Researcher: The target is a DUF3764 domain-containing protein from Pseudomonadota, possibly just one domain of it: MKLIMNFEVSKGYETWKKAFLANEPMRQRHNINLLAYGHADDNENNVYSVIEIPAMEVMQDMLKDPDMVTLRENAGVILETQSMIKLVE

The starting binder is a nanobody: QVQLVETGGGLVQAGGSLRLSCAASGNIYSIRRSGWYRQAPGKQRELVAAIFDDFFELYADSVQGRFTISRDNAKNAVYLQMNSLTPEDTAVYFCNAVVLLRPGAGRKESYWGQGTQVTVSS

This is the structural model for those sequences.
Amino acid sequence: MKLIMNFEVSKGYETWKKAFLANEPMRQRHNINLLAYGHADDNENNVYSVIEIPAMEVMQDMLKDPDMVTLRENAGVILETQSMIKLVE
Amino acid sequence: QVQLVETGGGLVQAGGSLRLSCAASGNIYSIRRSGWYRQAPGKQRELVAAIFDDFFELYADSVQGRFTISRDNAKNAVYLQMNSLTPEDTAVYFCNAVVLLRPGAGRKESYWGQGTQVTVSS
């Protein structure tokens, strides 16, 4: 299934992007495919990514994984701004 | 503008239950995410539970199986049912929501309530 993730970042887009792209091993551990990413044209701190996952249980595991929690904190993800859209093809 | 108001906090004995309510008012098209956070004295605010639209719920490990988040779209309300409470659950509980003010890909905004005290006595 495919999800659109959206959140704001507090440490700048480039800080998020560097941490996020380096995180491929953790994405592979959770069977997450990164399909697209970027920021809104009018707001560099408004970040989107498109991911593919096998089931919603992956989101539970990923959001609770201590390594992923640390990664999001270091990348500056403001968790309370996070939203998701489930795509239907 | 949007306002979130929490109700349902109070004093309860260990093992007891409370149900928190958060009502959103204002010109809201839809609520994309609702959540409950808590902050105990001398600690950082932490996520307790979140509900993303109608399809995904997330809980902190410390409350998994004891707390249930739910929503009522018609009332723009979110609820937290808290069972089997322990003194470690004592905190101010804050409601948070990510909302759309207009249809489509309009601007999303994040809002916080003022908080409601939950105190669990041993």

Where do they meet?

Modeller: The binder's CDR2 lies across a target helix bearing M56, M59, Q60, L63 and K64, and reaches S83, M84 and K86 on a strand. CDR1, CDR3 and parts of the framework meet the target around E80 and T81. Numbering is sequential along each chain, with no antibody scheme. These structures and outcomes are all computed, and none of the binders has been made or assayed.

Researcher: What does F56→R do in the binder's CDR2?

Modeller: It brings a large predicted loss. The phenylalanine nestles among the target's M56, M59, Q60, L63 and M84, whereas the arginine variant cannot be placed reliably. A charge probably suits this greasy patch poorly.

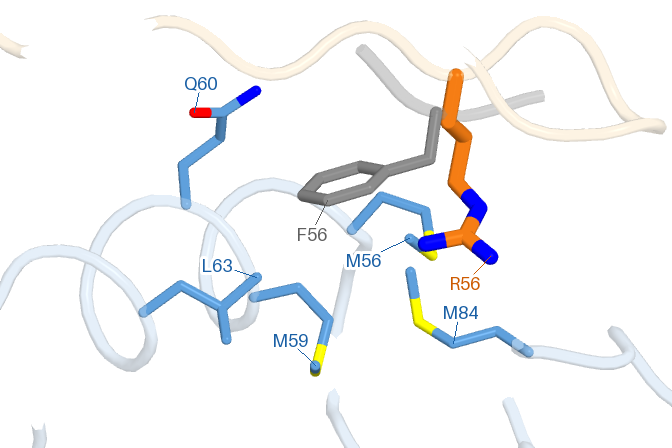
F56→R, laid onto the earlier design's pose near M56, L63 and M84, with the old side chain gray, the new one orange and target residues blue. The close-ups each come from a single predicted structure, whose polar contacts are dashed; the text goes by what most predictions agree on, which may be fewer bonds.

Researcher: And F55→D + N96→F?

Modeller: Predicted binding is far weaker, with no dependable docking. Binder F55 normally covers the target's M56, M84 and K86, while N96 in CDR3 only grazes E80. Aspartate would strip away nonpolar cover, though either replacement could be responsible.

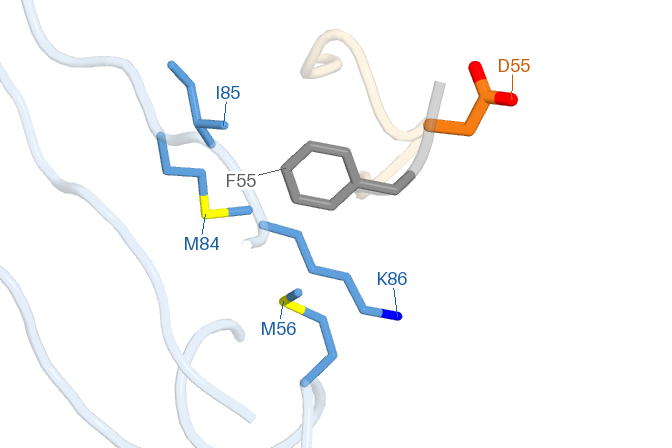
F55→D beside the target's M56, M84 and K86.

Researcher: What about R33→F in CDR1?

Modeller: It underperforms badly in silico, and its position on the target is uncertain. The arginine lies against the target's E80 and hydrogen-bonds to its backbone. A phenyl ring offers neither a donor nor a positive charge, which may matter beside an acidic residue.

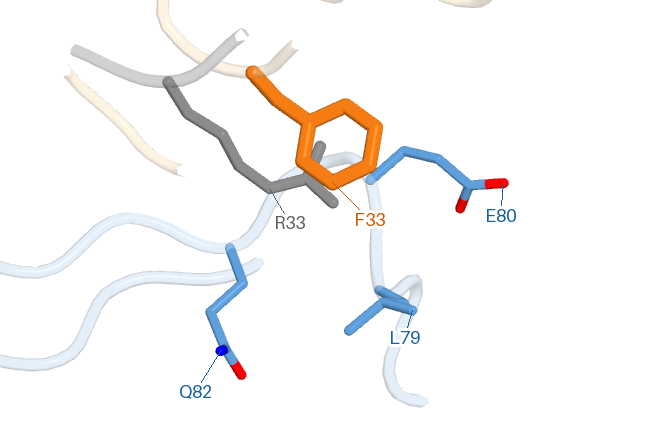
R33→F beside the target's L79, E80 and Q82.

Researcher: Suppose CDR2 takes F52→I + E57→H + L58→F.

Modeller: That is expected to be a much weaker binder. Originally F52 rests on the target's Q82, S83 and M84, the E57 backbone bonds to Q60, and L58 meets L63 and K64. The variant has no trustworthy arrangement, so I cannot apportion the damage.

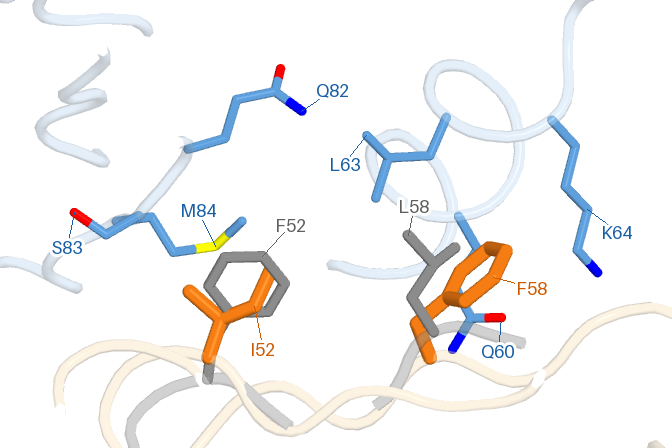
F52→I and L58→F near the target's L63, K64 and M84.

Researcher: How does F56→H fare?

Modeller: It is far inferior by the score and finds no convincing placement. Histidine keeps a flat ring but is polar, so the target's methionines and L63 seem to need more than ring shape.

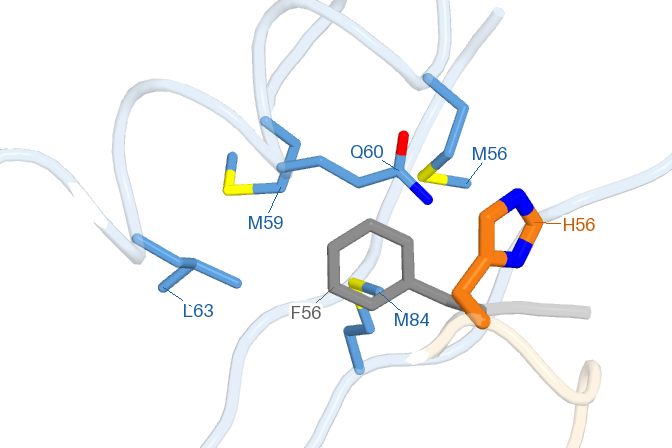
F56→H among the target's M56, M59, L63 and M84.

Researcher: What happens with R33→L + F52→M + F55→W?

Modeller: The result is a large predicted loss, with the complex left undefined. Leucine cannot make the binder's R33 hydrogen bond to E80, and both rings that flank the target's M84 are altered. Any of these could contribute.

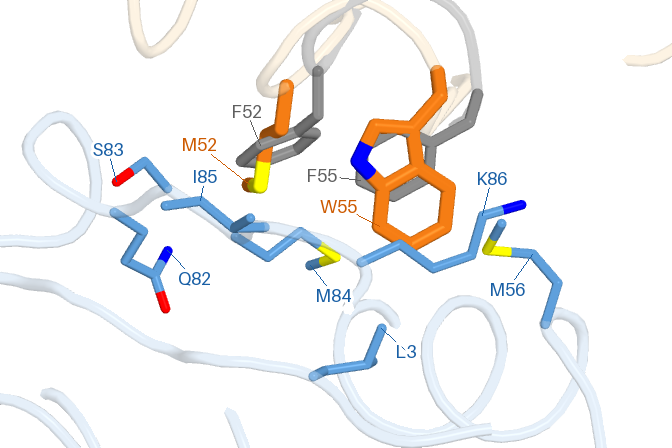
F55→W and F52→M near the target's M56, M84 and K86.

Researcher: And F56→L + V98→A?

Modeller: Predicted binding is about the same. Leucine holds the target's M56, Q60 and M84 but lets go of M59 and L63, while binder F52 picks up L63. Alanine gives up valine's contact with T81, and CDR3 adds hydrogen bonds to N46 and the T81 backbone. These shifts may offset one another.

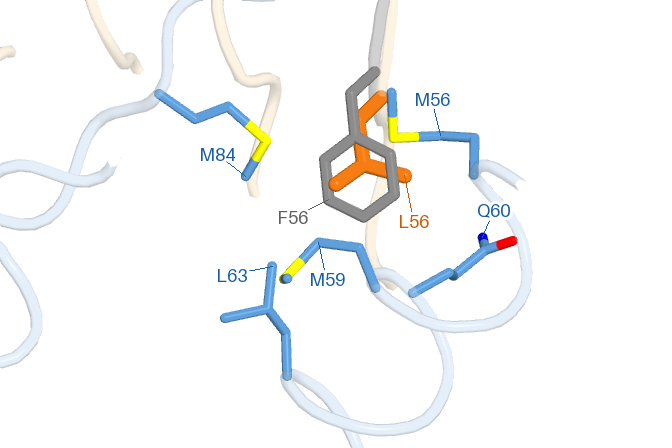
F56→L among the target's M56, Q60, L63 and M84.

Researcher: What about F56→I by itself?

Modeller: It is level by the score. Isoleucine reaches the same target residues as phenylalanine; nearby, binder F52 gains L63 and F55 loses K86. Hydrophobic bulk apparently suffices here without aromaticity. The starting sequence remains the best design so far.

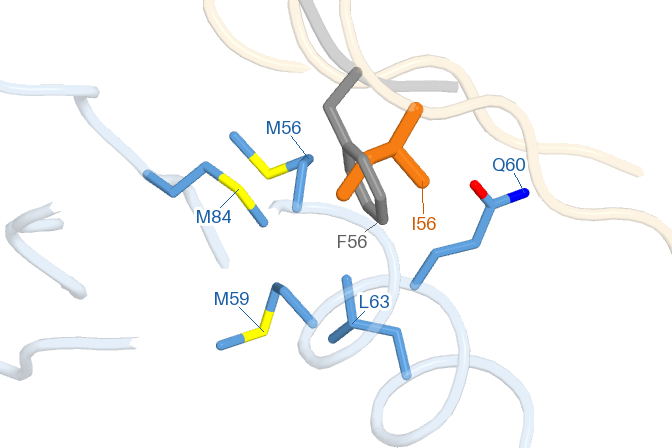
F56→I among the target's M56, M59, L63 and M84.

Researcher: How about F52→T + F56→G + E57→R?

Modeller: This step underperforms heavily in silico and yields no reliable complex. It removes the rings that cover the target's Q82 to M84 and its methionine-rich helix, plausibly leaving a hollow, although the new arginine could also contribute.

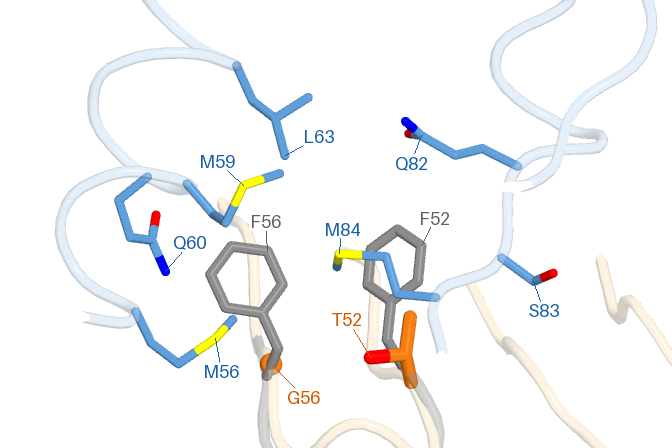
F56→G and F52→T, laid onto the earlier design's pose near the target's M56, L63 and M84.

Researcher: What does F55→L do?

Modeller: It gives a predicted gain and becomes the best design so far. Leucine touches the target's M56, M84 and K86, just as phenylalanine does. Binder F52 trades Q82 for the more hydrophobic L63, and the E57 backbone loses its bond to Q60. The contacts offer no clear reason for the gain.

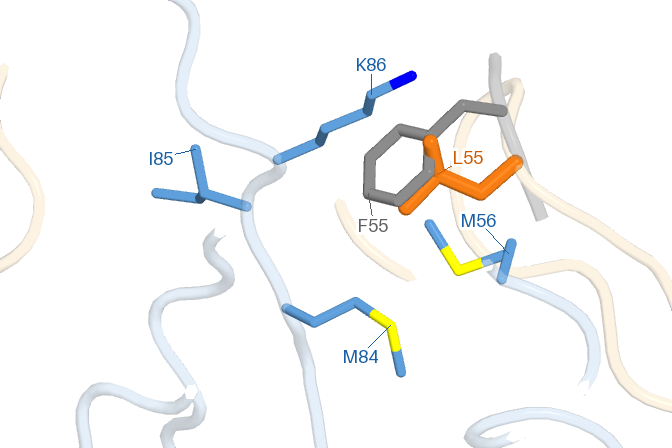
F55→L beside the target's M56, M84 and K86.

Researcher: With L55 in place, what about F56→G + E57→D + G106→P?

Modeller: Predicted binding is far weaker, and no placement is credible. Binder E57 only skims the target's Q60 and G106 has no lasting contact, so emptying the F56 patch is the likeliest cause. Proline could also distort CDR3.

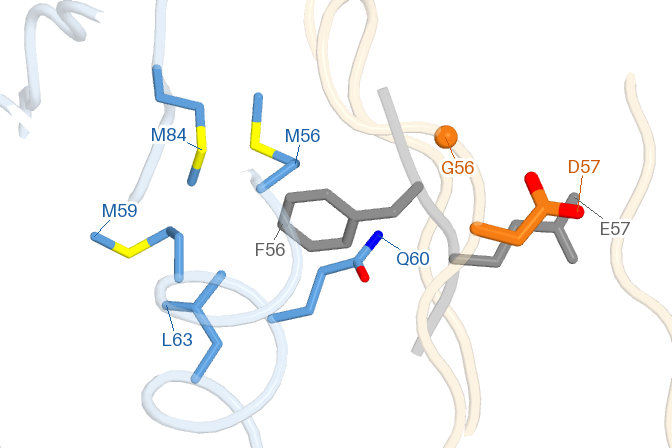
F56→G and E57→D near the target's M56, Q60 and L63.

Researcher: And L58→E + V98→L?

Modeller: There is essentially no predicted change. Glutamate keeps the contact with the target's L63 and adds a salt bridge to R72, while L98 sits on T81 as valine does. Binder R33 moves its hydrogen bond from the E80 backbone to that of L79, and F52 swaps L63 for Q82. The new bridge brings no evident net benefit.

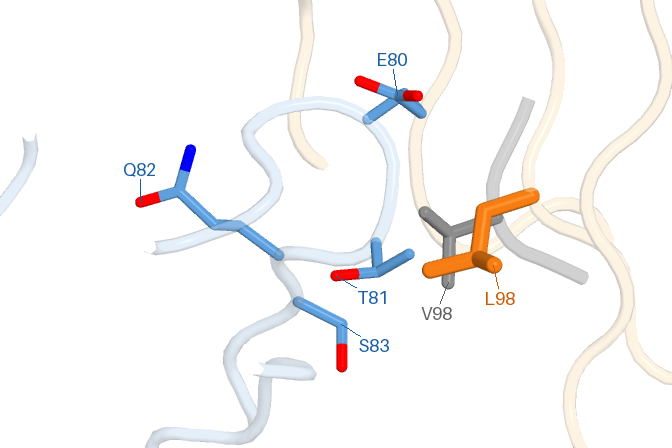
V98→L beside the target's E80, T81 and Q82.

Researcher: What comes of L55→F + E109→Y + S110→V?

Modeller: It performs about equally in silico, so nothing carries forward. F55 adds the target's I85 to leucine's contacts, V110 settles onto T81, which serine only brushes, and Y109 finds no steady partner. CDR2 regains backbone bonds to Q60 and K64, while framework Y37 leaves E80.

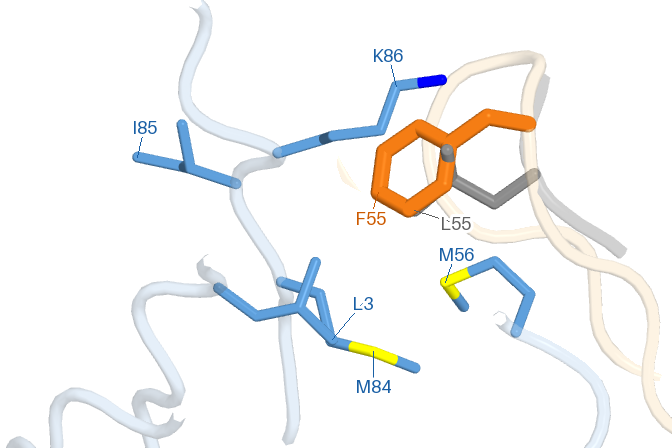
L55→F beside the target's M56, M84, I85 and K86.

Researcher: How does R33→N + V98→L compare?

Modeller: It is inferior by the score. Asparagine bonds to the target's Q82 backbone, abandoning arginine's hold on E80, and binder Y37 loses E80 too. L98 stays on T81. Since V98→L is tolerated alongside L58→E, I suspect the shorter, uncharged residue at 33.

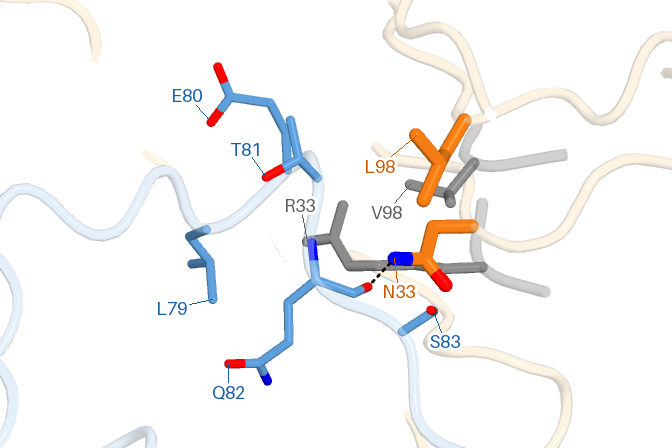
V98→L and R33→N near the target's E80, T81 and Q82.

Researcher: And E57→T + V98→L + S110→V?

Modeller: This is expected to be a stronger binder, and it becomes the best design so far. V110 lies against the target's E80 and T81, L98 keeps T81, and T57, like the glutamate, hardly reaches Q60. Binder L58 gains Q60, although R33 loses its hydrogen bond, Y37 leaves E80 and L55 leaves M56. More nonpolar cover around T81 may help, but no replacement is isolated.

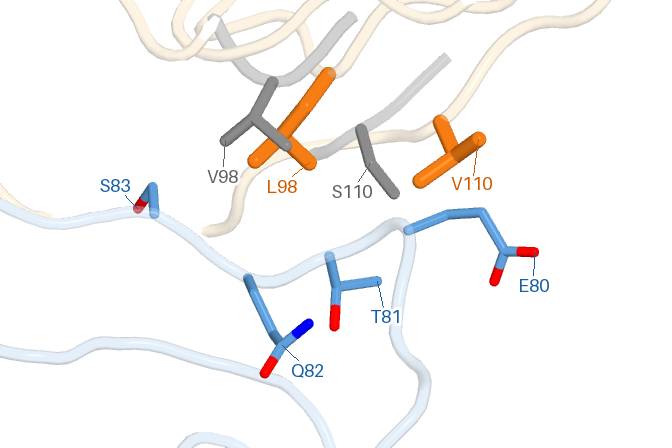
V98→L and S110→V beside the target's E80 and T81.

Researcher: On that background, what does F52→W do?

Modeller: Predicted binding holds steady, and F52 stays. Tryptophan keeps the target's L63 and M84 and adds a hydrogen bond to the Q82 backbone, while binder L58 shifts from Q60 to K64. There seems to be room for a larger ring, but no reward.

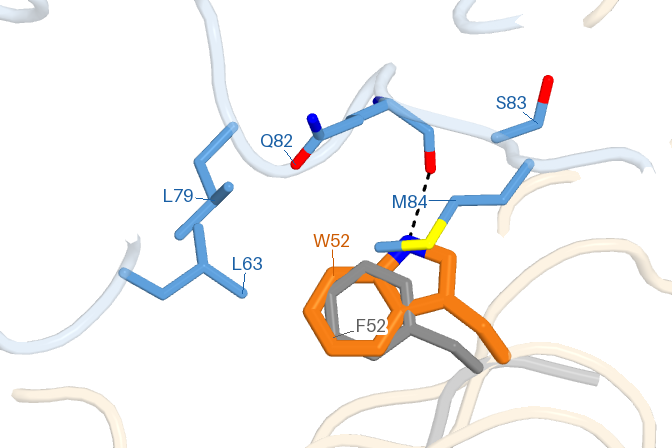
F52→W near the target's L63, Q82 and M84.

Researcher: What about F52→I + L55→F?

Modeller: The pair gives a predicted loss. I52 touches the target's S83 and M84 but no longer L63, while F55 extends from M84 to M56 and K86. Isoleucine may span the gap between strand and helix less well than a ring, though F55 could share the blame.

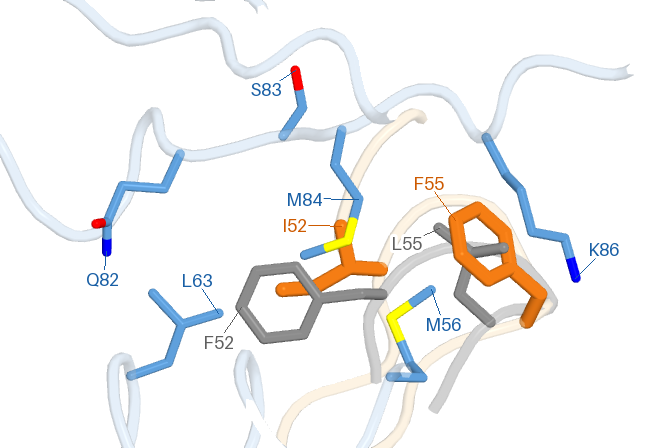
F52→I and L55→F near the target's M56, L63 and M84.

Researcher: And R32→H + L55→F?

Modeller: That outperforms the best design so far in silico and takes its place. F55 again spreads over the target's M56, M84 and K86, where leucine reaches only M84. H32 in CDR1 makes only glancing contact, as arginine does. Binder F52 gains Q82 and S83, and the Y59 backbone bonds to K64. Fuller coverage may help, but L55→F accompanies mixed outcomes and cannot take the credit alone.

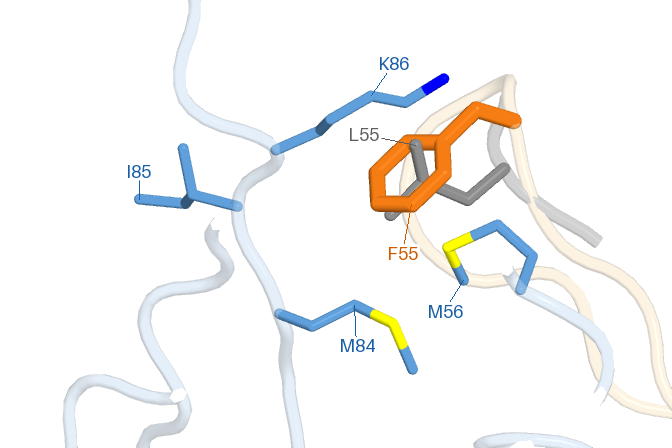
L55→F beside the target's M56, M84 and K86.

Researcher: What does F56→D do there?

Modeller: Predicted binding is much weaker. Aspartate hydrogen-bonds to the target's Q60 and forms a salt bridge with K86, as binder D54 now does too. However, it loses M59, L63 and M84, and binder F55 comes off M56 and M84. The polar links apparently cannot repay the lost hydrophobic burial.

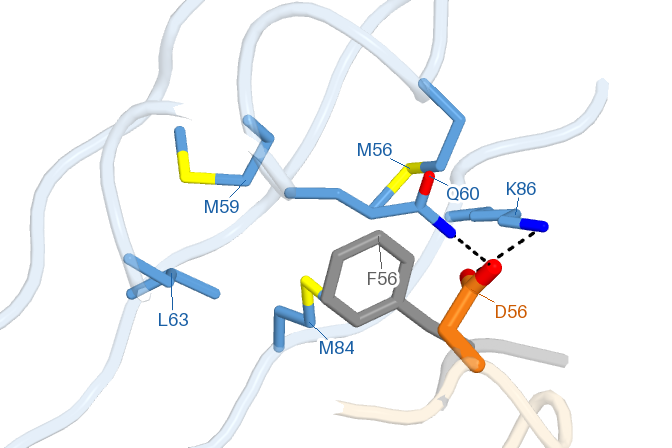
F56→D among the target's M56, Q60, M84 and K86.

Researcher: Which design comes out best overall?

Modeller: The one carrying R32→H + E57→T + V98→L + S110→V, with position 55 back at phenylalanine. It is far superior to the start by the score, and its interface is confidently modelled: QVQLVETGGGLVQAGGSLRLSCAASGNIYSIHRSGWYRQAPGKQRELVAAIFDDFFTLYADSVQGRFTISRDNAKNAVYLQMNSLTPEDTAVYFCNALVLLRPGAGRKEVYWGQGTQVTVSS

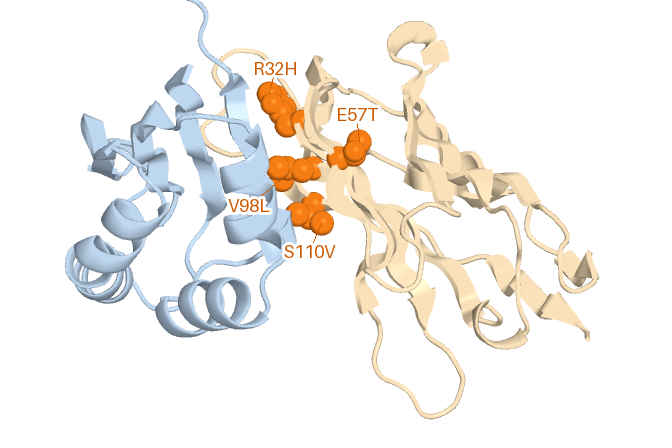
The final complex, with the target pale blue, the binder pale orange and side chains that differ from the start as orange spheres.

Researcher: So what does this target want from a binder?

Modeller: The predictions favor hydrophobic CDR2 side chains over the target's M56, M59, L63 and M84. Binder position 56 needs nonpolar bulk: phenylalanine, isoleucine or, in one combination, leucine. Position 52 does best with an aromatic ring, and 55 takes phenylalanine or leucine depending on context.

Around the target's E80 and T81, they favor keeping binder R33, with leucine at 98 and valine at 110 as part of a successful combination. Polar contacts line the edge, including binder D61 with K64, R107 with E8 and K108 with N6, though none is probed directly.

Avoid charged or polar residues at 56, and be wary of glycine there, of aspartate at 55 and of replacing R33. An extra salt bridge or hydrogen bond is not expected to make up for uncovering the hydrophobic patch.